Biochemist: The target is a Tim44-like domain-containing protein from Clostridium, possibly just one domain of it: MGKMKKNIIRSYNIIQKSKKNKELLKTISMYDNTLEYKTLRERVAICFYIIQESWMKNEISRAKNYMSEKLYSMYSKKINELRTRNRINIAEDIILVNVKPIEVIIGETDNNDYIWMYVKGTRKSYQLDAESKSAIKETLDKGVFKEYWKFIRGSEGWILDETLKLDDVSEKVYFEERLCS

The starting binder is a nanobody, numbered sequentially along its chain: QVQLVESGGSLVQPGGSLRLSCAASGRTYSLVAVGWFRQAPGKEREFVAAINLIDGSINYADSAKGRFTLSRDNTKNTVYLQMNSLKPDDTAVYYCAAMNRVSDSYSESRFAYWGQGTQVTVSS

Predicted complex (target, then binder):
């Protein structure tokens, strides 16, 4: 009951924030063309698909230039854990459906600039045991995914710094509190 | 970095007028809104007025409606607060503040940058 009302309100808020942030991007892109909405959408798609490919091959180094050092280190650790357990990531039927800017922050310096994107897609994902080639049932995740992706400036463009699953974020307060006090 | 500098505060008589200015410098292209807050001695800081820089809409606190007018000069990155029919209750330090994120409210916590304040005194 409360979860359904929360999801409806969340969806409305995302749409309204997206409309306003797209207008802001029109203004900002006059000063920095990497912030033009179409360009950002293409960048997010590149990051998304390269990261997915890297997971499928258990070789995160292929995505190194598309993520922060912090995120790269975290993903490298996860990949190494999979290798130790003889597991292989599989992702199939991957479609990136929607990308919407929900927060655009130009801070004190380039190092303080960031963008939160709402990312919606569909996929079927699971792990295989590398020896038996059998799917590990408890790792199956199929259907629509909805996440927030944080982008920061890197040396060659915007790079992924953080992801949050919408189901793991209990409140919109997370974004509103980041600059307060 | 954005810096906000207020000017124009002074001593005026009741019924008088005063124009405050807020000049913004630095990475001003990131600003979404600019507005004014005020704090009277012994009171909480309160919202006065703000302009949304994206759509041009202006919001006034009830205490400011009809007496204060907010305007902007885009060529100088400056926002003005024209205060007419001033009352002793308008005596306060007036702060310019700017917001660097899209928001549906003008609560104090949404403003990232603040000026040092300018004193307005309305005294008979």
């Amino acid at each position: 009951m409360g979860k359904m009302k929360k999801n409806i309100i969340r969806s409305y808020n995302i749409i309204q924030k997206s409309k306003k942030n797209k207008e802001l991007l029109k203004t900002i892109s006059m000063y920095d063309n990497t912030l033009e909405y179409k360009t950002l959408r293409e960048r997010v798609a590149i990051c998304f698909y390269i990261i997915q490919e890297s997971w499928m091959k258990n070789e995160i180094s292929r995505a190194k230039n598309y993520m922060s050092e912090k995120l790269y280190s975290m993903y490298s650790k996860k990949i190494n854990e999979l290798r130790t357990r003889n597991r292989i990531n599989i992702a199939e039927d991957i479609i990136l459906v929607n990308v919407k800017p929900i927060e655009v922050i130009i801070g004190e310096t380039d190092n303080n600039d960031y963008i939160w994107m709402y990312v919606k897609g569909t996929r079927k994902s699971y792990q295989l045991d590398a020896e038996s080639k059998s799917a590990i049932k408890e790792t199956l995740d199929k259907g629509v995914f909805k996440e927030y992706w944080k982008f920061i400036r890197g040396s060659e463009g915007w790079i992924l710094d953080e992801t949050l699953k919408l189901d793991d974020v209990s409140e919109k307060v997370y974004f509103e509190e980041r600059l307060c006090s | 970095q954005v810096q906000l500098v207020e000017s124009g505060g002074s001593l005026v008589q009741p019924g008088g007028s005063l124009r405050l200015s807020c000049a913004a410098s630095g990475r001003t292209y990131s600003l979404v809104a600019v507005g004014w807050f005020r704090q009277a001695p012994g009171k909480e800081r309160e919202f006065v007025a703000a302009i949304n820089l994206i759509d041009g809409s202006i919001n006034y606190a009830d205490s400011a409606k009809g007496r204060f007018t907010l305007s902007r000069d885009n060529t100088k990155n400056t926002v003005y607060l024209q205060m007419n029919s001033l009352k002793p209750d308008d005596t306060a330090v007036y702060y310019c503040a700017a917001m660097n994120r899209v928001s549906d409210s003008y609560s104090e916590s949404r403003f990232a940058y603040w000026g040092q304040g300018t004193q307005v005194t309305v005294s008979s």

Structural biologist: All the structures and binding outcomes here are computed predictions, not measurements.

Biochemist: The first step is I58T/R110N. Binder I58 in CDR2 has no steady contact, while R110 in CDR3 rests against target E176 and forms a salt bridge with it. Do these changes make a better binder?

Structural biologist: No, it's predicted to be about the same, so the starting design remains the parent. T58 makes no lasting contact either, N110 lies against target C180, and binder I54 leaves target L24. The E176 salt bridge seems dispensable.

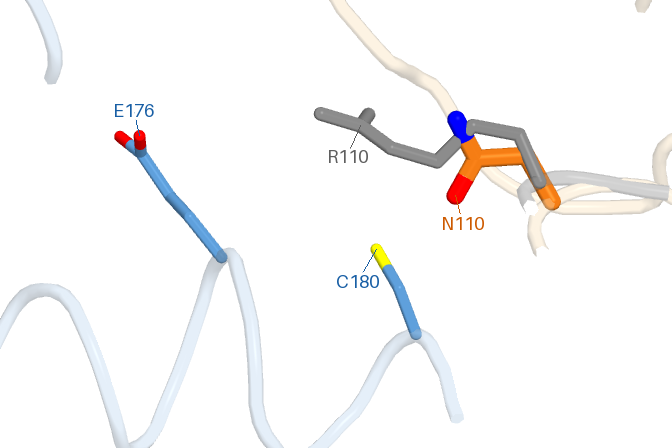
Close-up of R110N with target E176 and C180, showing the old side chain in gray, the new one in orange and target residues in blue. Each close-up shows one of several predicted models, with close polar atoms joined by dashes; the text counts only contacts that most of the models share.

Biochemist: Binder S30 in CDR1 sits against target I106, and S109 in CDR3 grazes target C180. Suppose S30V/S109D were present. Would binding be poorer?

Structural biologist: Yes, it's predicted to be poorer, and the parent stays. Both new residues keep those contacts, but binder Q1 loses its backbone hydrogen bond to target E108. Binder R27 also loses its hydrogen bond to the target's T109 backbone and its salt bridge to D110. Either change may be unsettling the hold on that loop.

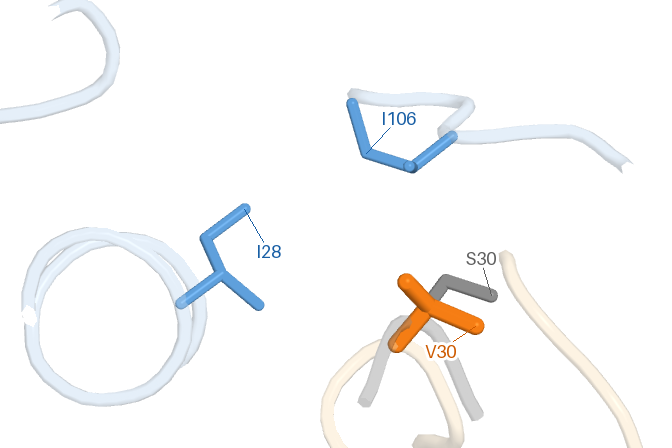
Close-up of S30V with target I28 and I106.

Biochemist: Binder V102 in CDR3 packs against K20 and N21 on a target helix. If the V102I variant were made, would it lose grip?

Structural biologist: No, its predicted grip stays about the same, so it isn't adopted. The longer isoleucine also reaches target L24, while binder R110 stops packing against target E176. The gain and loss may cancel.

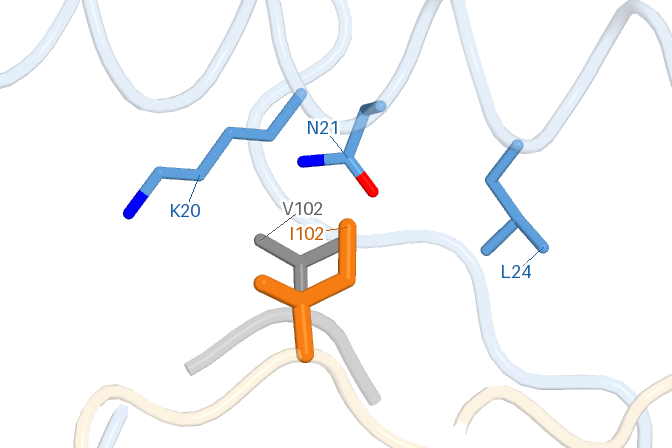
Close-up of V102I with target K20, N21 and L24.

Biochemist: Binder Y29 in CDR1 lies against target I28, Y31 and I106, and its neighbor S30 also touches I106. Does Y29I/S30D improve the binder?

Structural biologist: No, it's predicted to be far worse and is dropped. The model cannot place it on the target with confidence. Losing the ring or putting a charge beside a hydrophobic patch could each be responsible.

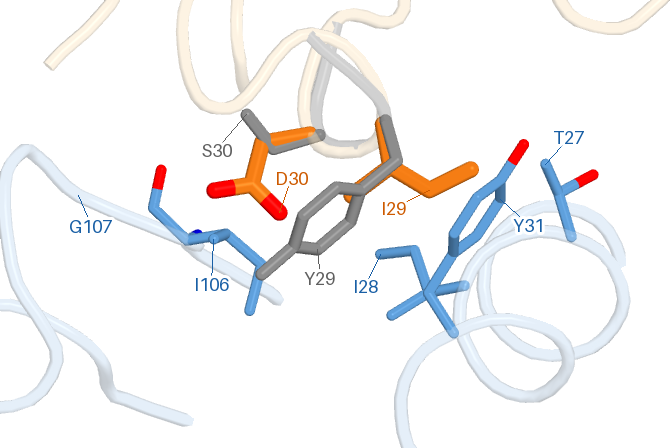
Close-up of Y29I/S30D, laid onto the parent's pose, with target T27, I28, Y31, I106 and G107.

Biochemist: In CDR2, binder N52 has no steady partner, and I54 leans on target E23 and L24. Suppose we had N52D/I54V. Would that be a poorer binder?

Structural biologist: No, a better one by prediction, and it becomes the parent. D52 forms a salt bridge with target K20, binder D55 joins in, and V54 now packs against that lysine. Binder R101 loses its hydrogen bond to target Y114. Surrounding the lysine with carboxylates plausibly helps, though this step can't separate the two changes.

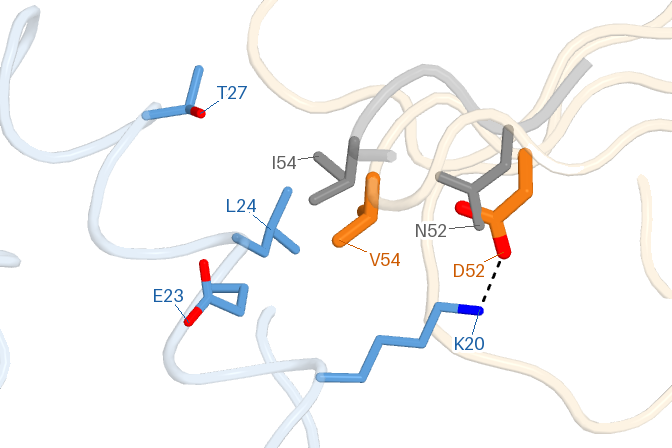
Close-up of N52D/I54V with target K20, E23, L24 and T27.

Biochemist: Binder Y29 covers target I28, Y31 and I106, while R110 now only brushes target E176, E177 and C180. Would a Y29F/R110H variant lose grip?

Structural biologist: Yes, its grip is expected to loosen, so we keep the parent. F29 covers the same patch, and H110 skims target L179 and C180. Binder R101 even gains hydrogen bonds to target Y114 and the R178 backbone. The contacts don't explain the decline.

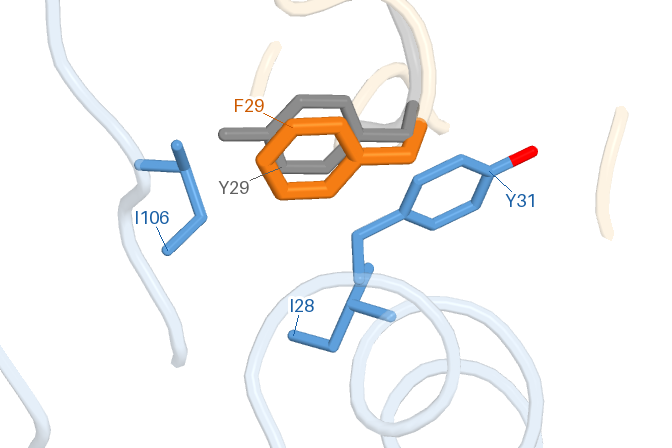
Close-up of Y29F with target I28, Y31 and I106.

Biochemist: Binder S30 touches target I106, and D104 in CDR3 rests on target Y12. Does S30T/D104G make it bind better?

Structural biologist: No, worse in the prediction, and it's set aside. T30 still touches I106, but G104 has no steady contact and the pose shifts. Binder Q1 and R27 lose their hydrogen bonds to the backbone of target E108 and T109. A branched residue at 30 might disturb CDR1, or glycine might loosen CDR3.

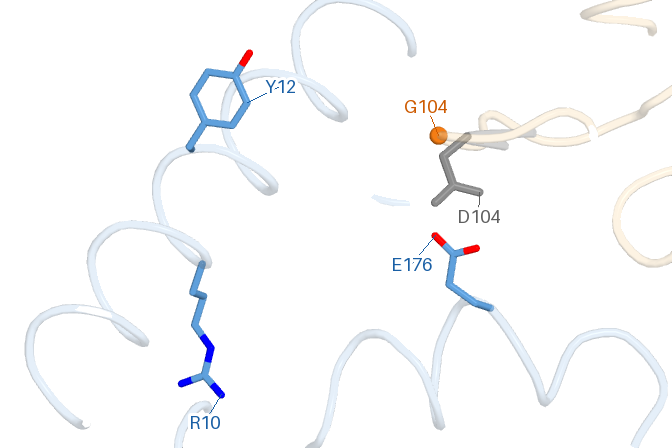
Close-up of D104G with target R10, Y12 and E176.

Biochemist: Binder R27 in CDR1 packs against target I106 and T109, hydrogen-bonds to the G107 and T109 backbone, and pairs with D110 and D113, close to the like-charged R153. Binder N100 in CDR3 grazes target V104, I105 and I106. With R27H/N100I, would binding be poorer?

Structural biologist: Yes, it's modelled as poorer, and the parent stands. H27 holds only target G107. I100 settles against target I105, and binder S30 gains a hydrogen bond to the target's I106 backbone. Those gains probably can't replace the salt bridges, which a shorter, mostly neutral histidine doesn't make.

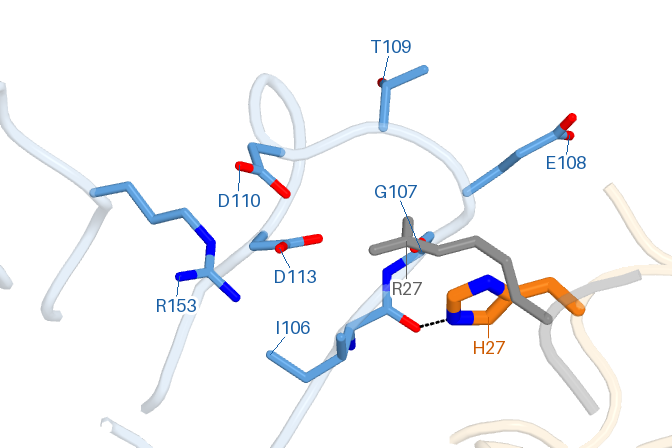
Close-up of R27H with target I106, G107, E108, T109, D110, D113 and R153.

Biochemist: Binder V32 in CDR1 contacts target L24, and V54 contacts target K20. If V32L/V54L were made, would the grip loosen?

Structural biologist: No, the computed grip is about the same, and the parent is unchanged. Both leucines touch target K20 and L24, and L54 reaches E23 too, but the pose shifts. This helix seems to accommodate extra bulk without rewarding it.

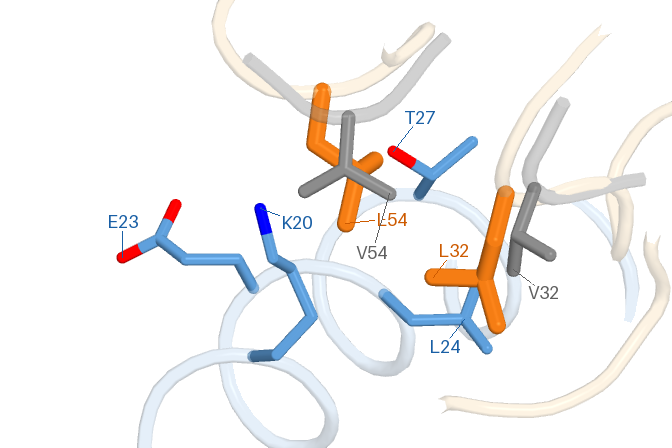
Close-up of V32L/V54L with target K20, E23, L24 and T27.

Biochemist: Binder M99 and A112, both in CDR3, have no steady target contact. Does M99R/A112K make a better binder?

Structural biologist: Yes, it's predicted to, and this is the new parent. K112 reaches target E108 and C180, while R99 finds no steady partner. Binder V54 picks up target L24, and binder R101 regains its hydrogen bond to target Y114. Extra positive charge may suit this acidic area, but neither change is tested alone.

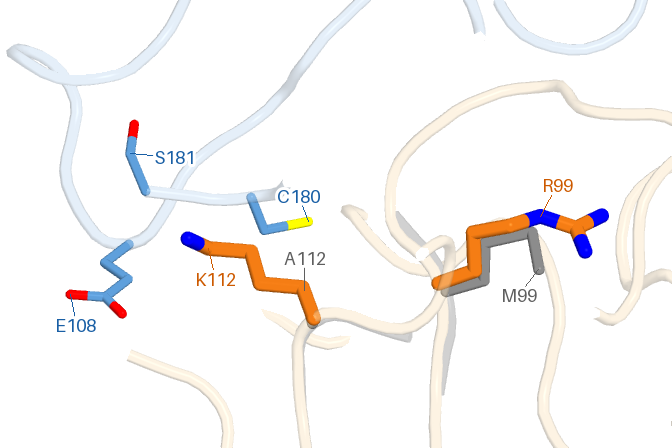
Close-up of M99R/A112K with target E108, C180 and S181.

Biochemist: Binder D52 pairs with target K20, and V54 packs against target K20, E23 and L24. Suppose D52N/V54I restored the original residues. Would it bind more poorly?

Structural biologist: Yes, far more poorly by prediction, so the parent stays. N52 has no steady contact, and I54 keeps only E23 and L24. Binder D55 also lets go of K20, which pairs with binder D104 instead. That substitute salt bridge apparently doesn't make up for the CDR2 arrangement.

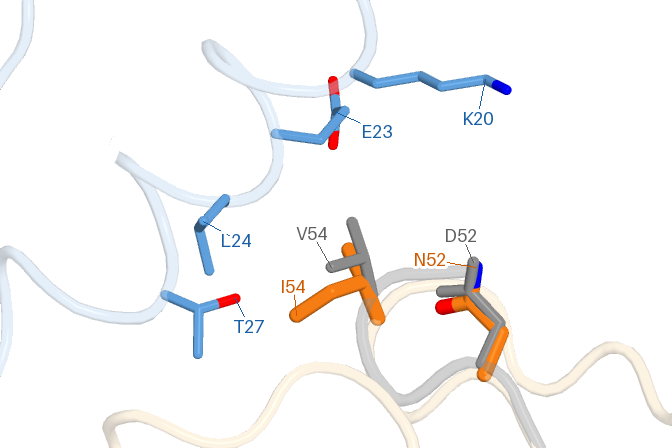
Close-up of D52N/V54I with target K20, E23, L24 and T27.

Biochemist: Take D52W alone, replacing the binder aspartate that pairs with target K20. Would that variant lose grip?

Structural biologist: Yes, its predicted grip loosens greatly, and it's dropped. The tryptophan only brushes K20. Binder V54 and D55 both lose the lysine, which again turns to binder D104. So position 52 matters in its own right, though either lost charge or added bulk could be the cause.

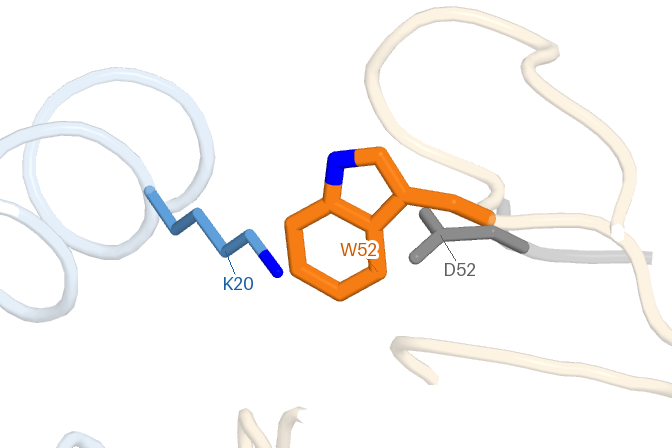
Close-up of D52W with target K20.

Biochemist: D52G/V54I removes that aspartate's side chain and enlarges the binder valine lying against target K20, E23 and L24. Does it improve binding?

Structural biologist: No, binding is predicted to be far worse, and we keep the parent. G52 makes no steady contact, I54 touches only E23 and L24, and K20 trades binder D55 for D104. Binder V102 also loses target N21. Glycine adds no bulk, so the missing charge looks like the common thread.

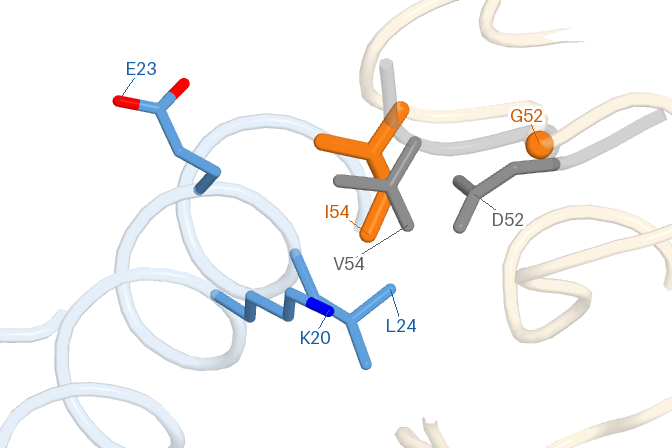
Close-up of D52G/V54I with target K20, E23 and L24.

Biochemist: Binder R27 holds the target's G107 and T109 backbone and pairs with D110 and D113, near R153. Suppose R27E were present. Would it be a poorer binder?

Structural biologist: Yes, much poorer in the model, and it isn't kept. No reliable binding position emerges. Glutamate might suit target R153, but it would face the aspartates and cannot donate arginine's hydrogen bonds. That suggests the acidic loop dictates the charge needed here.

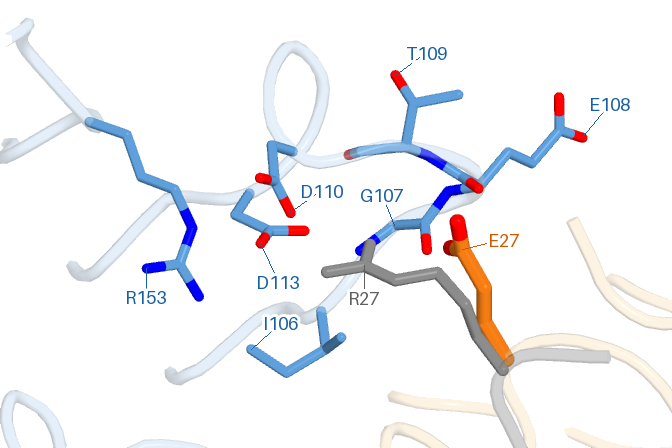
Close-up of R27E, laid onto the parent's pose, with target I106, G107, E108, T109, D110, D113 and R153.

Biochemist: Binder V102 still sits against target K20 and N21. If V102I were made in the present parent, would it lose grip?

Structural biologist: No, its grip is predicted to tighten, and it becomes the parent. I102 touches the same residues, so the contacts offer no clear explanation. This change made no real difference in the starting design, so its value seems to depend on the changes adopted since.

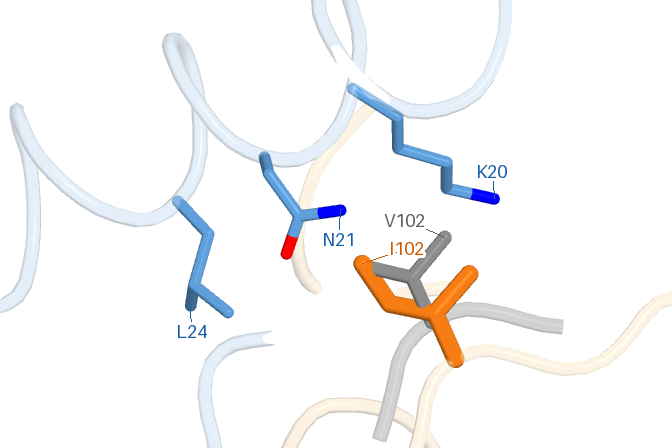
Close-up of V102I with target K20, N21 and L24.

Biochemist: Binder Y29 packs against target I28, Y31 and I106, and binder Y113 in CDR3 lies against target E108. Does Y29V/Y113K make a better binder?

Structural biologist: No, a worse one by prediction, so the parent stands. K113 keeps the E108 contact and adds a salt bridge, while V29 keeps I28 and Y31 but loses I106. The lost packing may outweigh the new charge pair, although either tyrosine could be the one that matters.

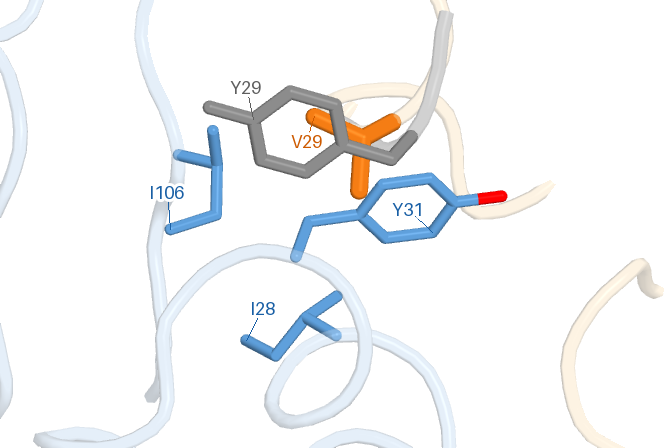
Close-up of Y29V with target I28, Y31 and I106.

Biochemist: Suppose D52S put a small polar residue in place of the binder's salt bridge to target K20. Would binding be poorer?

Structural biologist: Yes, it's expected to be poorer, and it isn't adopted. S52 has no steady contact, binder V54 and D55 lose K20, and the lysine pairs with binder D104. The decline is milder than with the other replacements, but a hydroxyl apparently cannot stand in for the carboxylate.

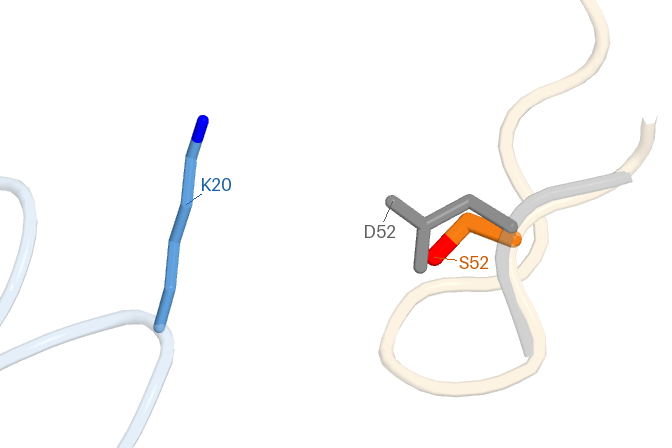
Close-up of D52S with target K20.

Biochemist: Which design comes out best overall?

Structural biologist: The one carrying N52D/I54V/M99R/V102I/A112K. It's predicted to bind far better than the start, with moderate confidence in the modelled interface. Its sequence is: QVQLVESGGSLVQPGGSLRLSCAASGRTYSLVAVGWFRQAPGKEREFVAAIDLVDGSINYADSAKGRFTLSRDNTKNTVYLQMNSLKPDDTAVYYCAARNRISDSYSESRFKYWGQGTQVTVSS

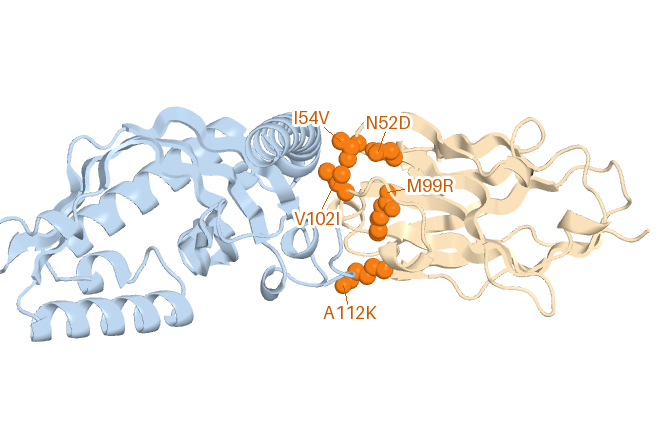
The whole final complex, with the target pale blue, the binder pale orange and the side chains that differ from the start as orange spheres.

Biochemist: So what does this target want from a binder?

Structural biologist: The predictions favor two oppositely charged anchors. Arginine at binder 27 engages the target loop's backbone along with D110 and D113. Aspartate at binder 52, supported by D55, holds target K20.

Around them, they favor tyrosine at binder 29 over target I28, Y31 and I106, with serine at 30, though neither was changed alone. Modest aliphatic residues suit the target helix from K20 to L24: valine at binder 32 and 54, and isoleucine at 102. In CDR3, R101 pairs with target E103, and K112 and Y113 lie against target E108. The benefit of K112 can't be separated from that of R99.

The predictions argue against an acid at binder 27, losing the negative charge at 52, and changes that loosen CDR1's hold on the target loop. An added contact or salt bridge is not enough by itself to improve predicted binding.